Q: The target is an FMN-binding protein from Prolixibacteraceae.

Target sequence: MKNYAFILLFVAGLLLDYSVSNAQNPGKIQKLLARELELDKSEFELQACDLNTELAEKINAAYKLYVKGEHSGLVILANGMGRYDEFTFLVLTNPDKSTRLVRVVNYVSEYGGEIGSKKWLGQFVGYKGEALKYGDDIQAISGATYSASSITHRMTEIMELIQRTDF

Starting nanobody, numbered sequentially like the target: QVQLVESGGGLVQPRGSLRLSCAASGFTGDIVAMSWYRQAPGKEREMVSTIHSFGGRTNYSDSVKGRFTISRDNAKNTVYLHMNSLKPEDTAVYYCNAVSGSGEPWGQGTQVTVSS

The two are predicted to dock like this:
Amino acid sequence: MKNYAFILLFVAGLLLDYSVSNAQNPGKIQKLLARELELDKSEFELQACDLNTELAEKINAAYKLYVKGEHSGLVILANGMGRYDEFTFLVLTNPDKSTRLVRVVNYVSEYGGEIGSKKWLGQFVGYKGEALKYGDDIQAISGATYSASSITHRMTEIMELIQRTDF
Amino acid sequence: QVQLVESGGGLVQPRGSLRLSCAASGFTGDIVAMSWYRQAPGKEREMVSTIHSFGGRTNYSDSVKGRFTISRDNAKNTVYLHMNSLKPEDTAVYYCNAVSGSGEPWGQGTQVTVSS
Repeated sequence: MKNYAFILLFVAGLLLDYSVSNAQNPGKIQKLLARELELDKSEFELQACDLNTELAEKINAAYKLYVKGEHSGLVILANGMGRYDEFTFLVLTNPDKSTRLVRVVNYVSEYGGEIGSKKWLGQFVGYKGEALKYGDDIQAISGATYSASSITHRMTEIMELIQRTDF
Repeated sequence: QVQLVESGGGLVQPRGSLRLSCAASGFTGDIVAMSWYRQAPGKEREMVSTIHSFGGRTNYSDSVKGRFTISRDNAKNTVYLHMNSLKPEDTAVYYCNAVSGSGEPWGQGTQVTVSS
């Protein structure tokens, strides 16, 4: 009884800490989505997903997106690696878990910033997790090879995992 | 003025066929991807198919795979959705979307109705 109550409080505390630390800035994510979806913040809701062990090894956070009460897809936060620095990106899926959009959320390197281009990231629209080869399936970016190949690899890992996960 | 104009919708019998067109104009740079989405009354907009300019790569939702084919005419800057073996569940407004450096616009939609 006492140990069960203590464990529950400990898990609740970890979930709160994990949510805050992995959500980046929740206001920043809401602001980005409001802009991209052309909605007021009051018109959508993000519901945090619990991450199983495999997910927790690969992504920072997952949310169910509800627009006006209807499930509208998943929001995934993950890291990629540039030549020198880690960066954070966001994947929004459609309800069928195909990719709707990809955005770079936090990029600090002076090199490879071109991967933040909506044009280049548009190459992932509709992607569901089949194999992608950088340079063949995804057009290469001059001056950003590390970051661009990193996102391409990460998208393959994440989307394959998402397809076989119940949220 | 970037613009997408859908056409080709209409009323069709089950197991019938239609071809939708999406003509793009006013884009100053390359269009990276063009997609068809659909929205039935009371439902969320769902992705149907995407075609990419690089490599000609395509994606299909599971509900249409094997029945619909997306294609592109680069000279006309137009994307087509060839819909075969149509079902009442395919009844929806079909929207075109494009991703480019100059914007990510939506078309006004074209109604497809498959009689039940």

A: Every structure and every effect on binding described here is computed rather than measured.

Q: The first variant is His52Leu/Arg57Trp/Asn59Thr, in the binder's CDR2. His52, Arg57 and Asn59 hydrogen-bond to the target backbone at Val125, Gln123 and Gly126 respectively, and Asn59 also bonds to Glu130. What happens?

A: The combination is computed to be strongly unfavorable, and no reliable binding pose emerges. Losing polar groups matched to the target backbone may be responsible, but no single substitution can be blamed.

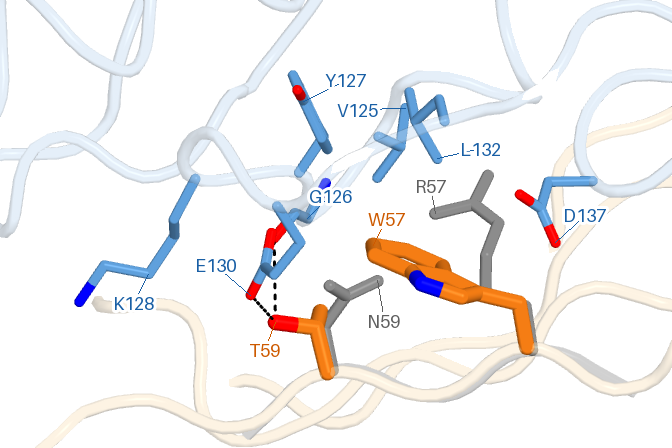
Arg57Trp and Asn59Thr near target Gly126, Glu130 and Leu132, with old side chains gray, new ones orange and target residues blue. Dashes in these pictures mark polar contacts in a single prediction; only those that persist from model to model count as bonds in the text.

Q: What about Asp30Tyr/Thr50Ser? Asp30 in CDR1 grazes target Lys119, while Thr50 in CDR2 rests against target Val125.

A: This pair is also computed to be strongly unfavorable, with the binder's placement uncertain. Serine lacks a methyl group that may pack against Val125, and tyrosine removes a negative charge near a lysine. Either could matter.

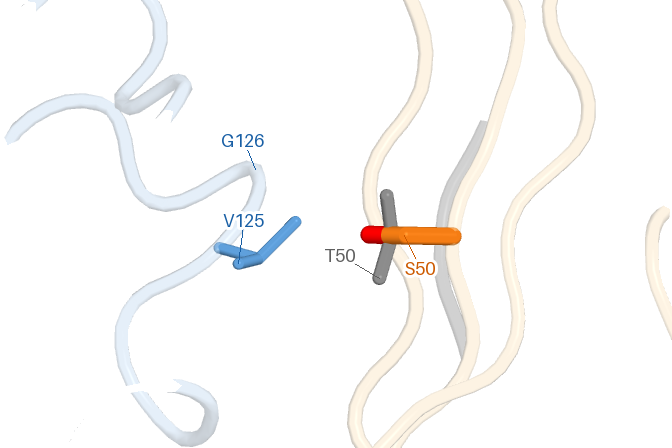
Thr50Ser beside target Val125 and Gly126.

Q: Asn59Leu comes alone, replacing the amide that bonds to target Glu130 and the Gly126 backbone. How does it fare?

A: It is computed to be highly unfavorable. Leucine still lies against Gly126 but forms neither hydrogen bond. Elsewhere, binder Gln39 and Glu44 gain bonds to target Glu70 and His71, while binder Glu46 approaches the like-charged target Asp96. A branched, nonpolar side chain probably fits this polar spot poorly.

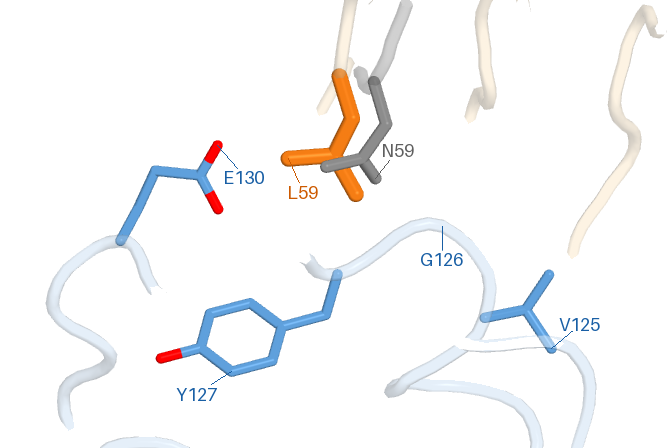
Asn59Leu near target Gly126 and Glu130.

Q: In Val32Tyr/Phe54Val, CDR1's Val32 packs against Lys119, Gly122 and Gln123 on a target helix, and CDR2's Phe54 covers the target loop from Asp137 to Gln139. What is the result?

A: The variant is computed to be strongly unfavorable and has no dependable pose. Tyrosine may crowd the helix, or valine may be too small to cover the loop.

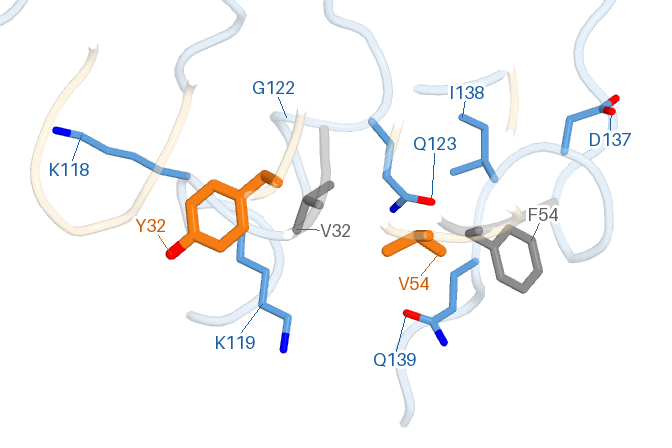
Val32Tyr and Phe54Val with target Lys119, Gly122, Gln123 and Asp137 to Gln139.

Q: Asp30Glu/Val32Asp/Phe54Tyr revisits Asp30, at the edge of target Lys119, Val32 on the helix and Phe54 on the loop. How does it compare?

A: It is computed to be unfavorable by a wide margin, despite new polar contacts. Asp32 forms a salt bridge with Lys119, and Tyr54 keeps the loop packing while bonding to the target backbone at Gly135 and Asp136. However, Glu30 makes no lasting contact, and position 32 no longer packs against Gly122 or Gln123. Trading that nonpolar fit for a partly buried charge could cost more than the new bonds return.

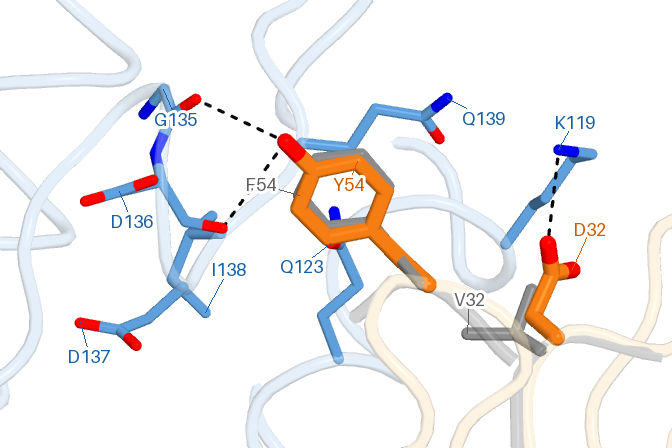
Val32Asp and Phe54Tyr near target Lys119, Gly135 and Asp136.

Q: And Asn59Gln/Gly101Leu? Asn59 bonds to target Gly126 and Glu130, and Gly101 in CDR3 just brushes target Lys119.

A: Together they are computed to be unfavorable. Gln59 keeps the Glu130 bond but loses the one to the Gly126 backbone, and Leu101 packs against Lys119. The longer amide may fit less well, though leucine could also restrict CDR3.

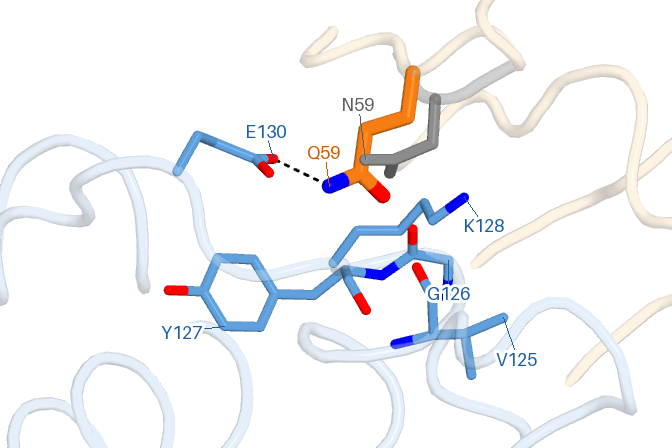
Asn59Gln beside target Gly126 and Glu130.

Q: Next is Gly55Pro/Ser100Asp/Glu104Gly. Gly55 in CDR2 and Ser100 in CDR3 have no stable target contact. Glu104, also in CDR3, forms a salt bridge with target Arg103 but lies near target Glu36. What follows?

A: The set is computed to be unfavorable. Pro55 packs against target Asp137, Asp100 skims Lys119, and Gly104 loses both the attraction and the repulsion. Proline stiffens a backbone and glycine loosens it, so altered loop shapes may contribute.

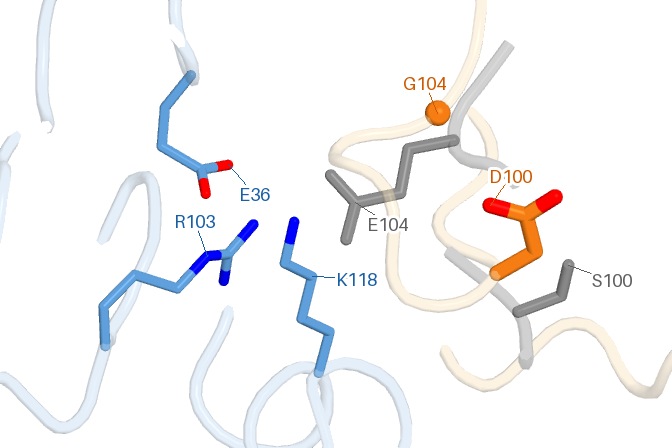
Ser100Asp and Glu104Gly with target Glu36, Arg103 and Lys118.

Q: Thr50Phe/Phe54Tyr/Glu104Ser changes the binder's contacts with target Val125, the loop around Ile138, and Arg103 respectively. What is predicted?

A: The effect is computed to be strongly unfavorable, with no convincing pose. Phenylalanine may be too bulky against Val125, although the other substitutions could share the blame.

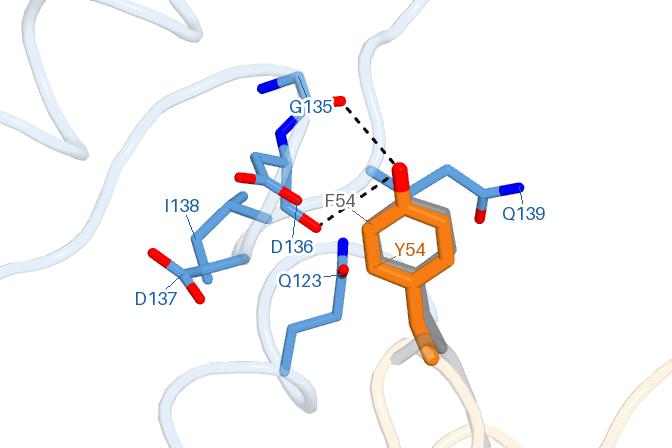
Phe54Tyr beside the target stretch from Gly135 to Gln139.

Q: Val99Tyr/Ser102Ala lies in CDR3. Val99 only lightly touches target Lys118, Gly122 and Val125, and Ser102 has no steady partner. How does it do?

A: It is computed to be favorable and becomes the parent sequence. Tyr99 packs against those same residues and hydrogen-bonds to target Arg103 and the Lys118 backbone. Ala102 stays off the target. Binder Asp30 and Ala33 now pack against Lys119 and Val125, although Glu104 loses its Arg103 salt bridge and Glu46 nears target Asp96. Tyrosine filling spare room along the helix is the likeliest explanation, but it is not tested alone.

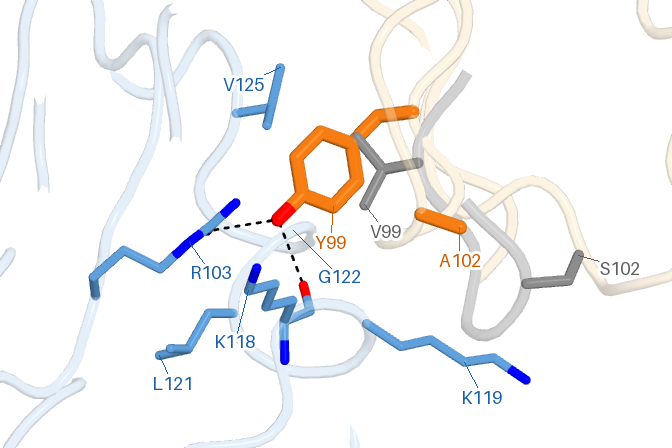
Val99Tyr and Ser102Ala near target Arg103, Lys118, Gly122 and Val125.

Q: What of Asn59Ala/Gly101Ile/Glu104Gln? Asn59 still bonds to target Gly126 and Glu130, Gly101 grazes Lys118 and Lys119, and Glu104 now just reaches target Arg100.

A: This is computed to be about neutral, so the parent sequence stays. Ala59 retains only faint contact, Ile101 packs against Lys119, and Gln104 bonds to the Arg100 backbone. Gains may offset losses, or the Asn59 bonds may be dispensable. Leucine's penalty there may therefore reflect its shape as much as the missing bonds.

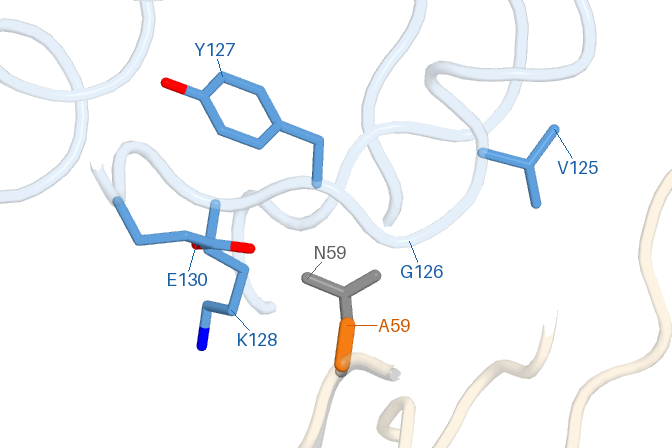
Asn59Ala near target Gly126 and Glu130.

Q: Consider Ser35Arg/Phe54Pro/Tyr99Trp. Ser35 in CDR1 brushes target Val125, Phe54 covers target Asp136 to Gln139, and Tyr99 lies along the helix, bonded to Arg103 and Lys118. What happens?

A: The trio is computed to be highly unfavorable, and its pose is unresolved. Arginine brings bulk and charge toward Val125, proline removes an aromatic ring, and tryptophan lacks tyrosine's hydroxyl. Any of these could disrupt the fit.

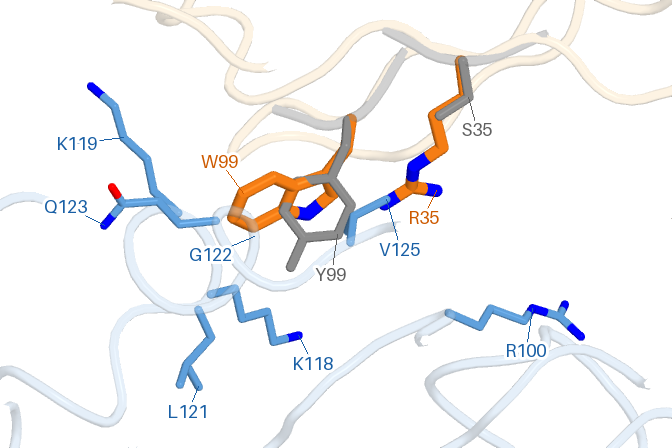
Ser35Arg and Tyr99Trp near target Lys118, Gly122 and Val125, with the variant laid onto the parent sequence's pose.

Q: Gly55Lys adds a side chain at a CDR2 position with no steady target contact. What does that do?

A: The substitution is computed to be favorable and is carried into the parent sequence. Lys55 forms a salt bridge with target Asp136 and a hydrogen bond to its backbone, while binder Asp30 stops packing against Lys119. A long, positive side chain appears well suited to this acidic loop.

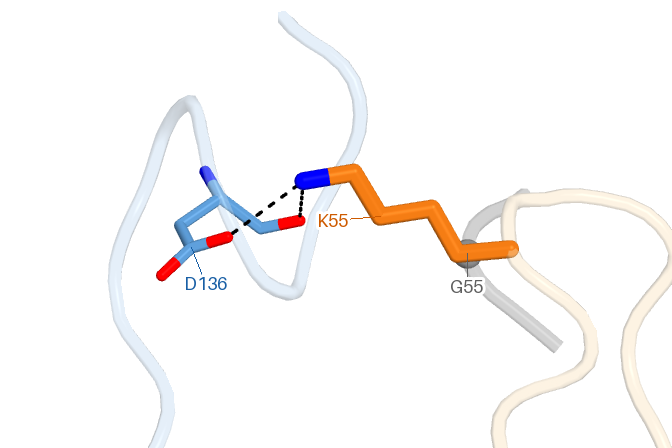
Gly55Lys beside target Asp136.

Q: And Ser100Gly, where the binder's serine makes only glancing contact with target Lys119?

A: It is computed to be unfavorable. Glycine touches Lys119 just as lightly, so the contacts do not explain the result. Serine may help hold CDR3 in shape.

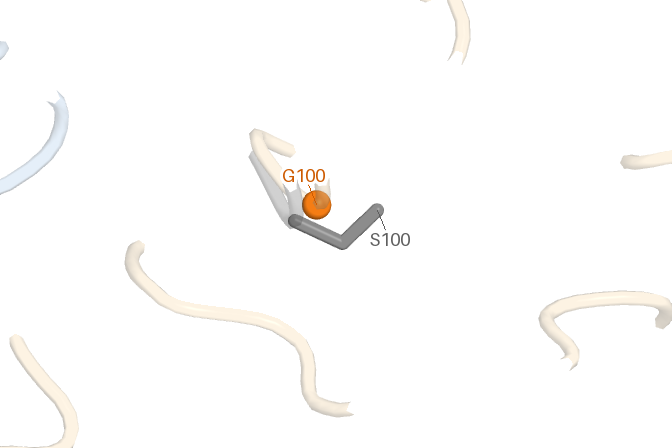
Ser100Gly, with no target residue close enough to be drawn.

Q: In Gly29Asp/Gly103Tyr/Glu104Asp, the binder's glycines, in CDR1 and CDR3, have no stable target contact, while Glu104 now forms a salt bridge with target Arg100. How does this compare?

A: The combination is computed to be favorable, giving a new parent sequence. Asp104 keeps the salt bridge, and Asp29 and Tyr103 stay off the target. In the binder's framework, Asp62 gains a salt bridge with target Lys128, the Tyr60 backbone bonds to that lysine, and Glu46 no longer sits close to target Asp96. The binder may settle slightly differently, but no one substitution can take the credit.

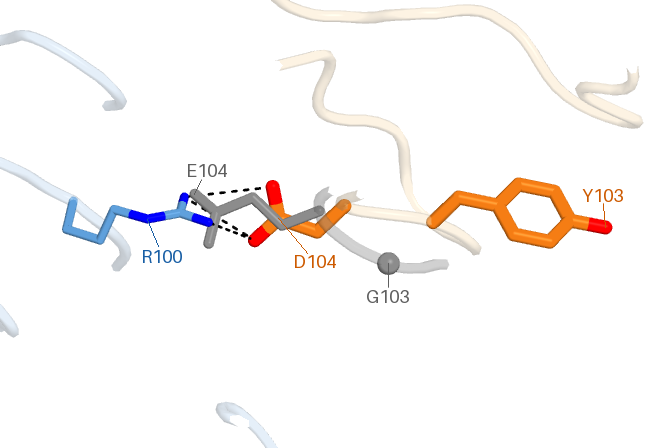
Gly103Tyr and Glu104Asp near target Arg100.

Q: Asn97Phe replaces a residue at the base of CDR3 that lightly touches target Arg100. What is the effect?

A: That change is computed to be unfavorable. Phe97 finds no lasting partner, and the binder loses its links from Gln39 to Glu70, Tyr60 to Lys128 and Asp104 to Arg100. Its Glu46 again approaches target Asp96. Such scattered changes suggest that the ring shifts how the binder sits.

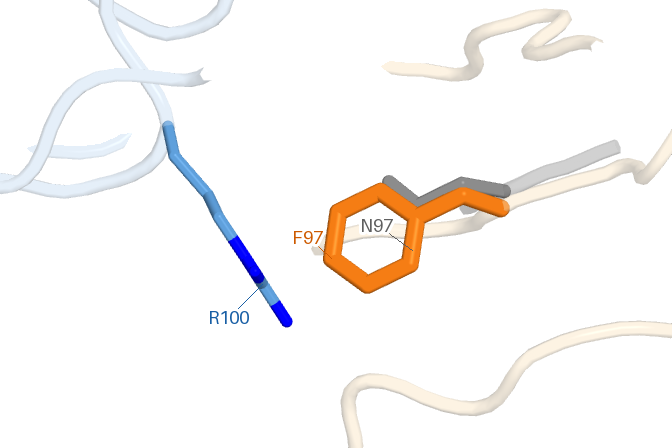
Asn97Phe near target Arg100.

Q: Thr50Trp/His52Thr/Lys55Trp is all in CDR2. Thr50 packs against target Val125, His52 contacts Gln123 and bonds to the Val125 backbone, and Lys55 pairs with Asp136. How does it fare?

A: It is computed to be strongly unfavorable, leaving no trustworthy pose. Tryptophan at 50 may crowd Val125, threonine may not reach the backbone, and tryptophan at 55 cannot form a salt bridge.

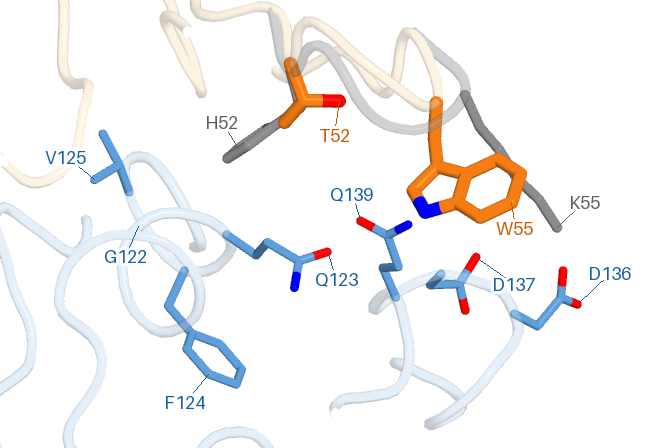
His52Thr and Lys55Trp near target Gln123, Val125 and Asp136, with the variant laid onto the parent sequence's pose.

Q: Which design is best overall?

A: It is the current parent sequence, carrying Gly29Asp/Gly55Lys/Val99Tyr/Ser102Ala/Gly103Tyr/Glu104Asp. Its predicted binding is far more favorable than that of the starting design, and its interface is modelled with confidence.

Final sequence: QVQLVESGGGLVQPRGSLRLSCAASGFTDDIVAMSWYRQAPGKEREMVSTIHSFKGRTNYSDSVKGRFTISRDNAKNTVYLHMNSLKPEDTAVYYCNAYSGAYDPWGQGTQVTVSS

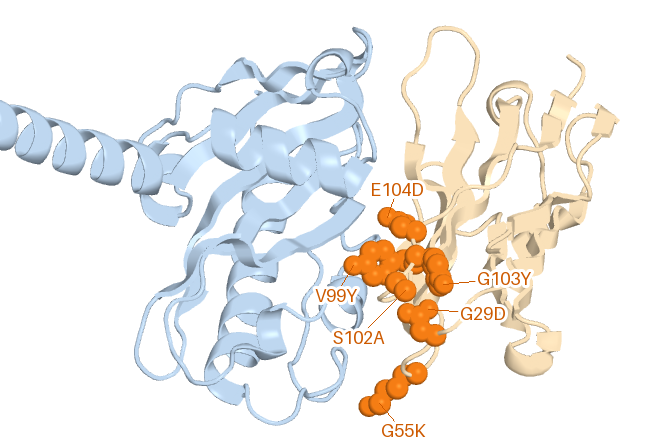
The whole final complex, with the target pale blue, the binder pale orange and side chains that differ from the start as orange spheres.

Q: What does this target want from a binder?

A: The predictions favor close packing along the target stretch from Lys118 to Val125. On the binder, that means compact Val32, Ala33 and Thr50, His52 bonding to the Val125 backbone, and Tyr99 supplying both a ring and a hydroxyl that can reach target Arg103. The target's loop from Asp136 to Gln139 suits an aromatic Phe54, a positive Lys55 and the backbone bond from Arg57.

Around that center, they favor complementary charges, with binder Asp30, Asp62 and Asp104 facing target Lys119, Lys128 and Arg100. The framework also contributes, with Tyr37 on target Asn94, Gln39 and Glu44 bonding to Glu70 and His71, and Met47 against Ser98, Gly126 and Lys128. Position 59 seems to prefer a small side chain, such as asparagine or possibly alanine.

The clearest things to avoid are leucine at 59, phenylalanine at 97 and glycine at 100, each computed to be unfavorable alone. Bulk at 32 or 50, charge at 32, and replacing His52 or Phe54 also look risky, although that evidence comes only from combined substitutions.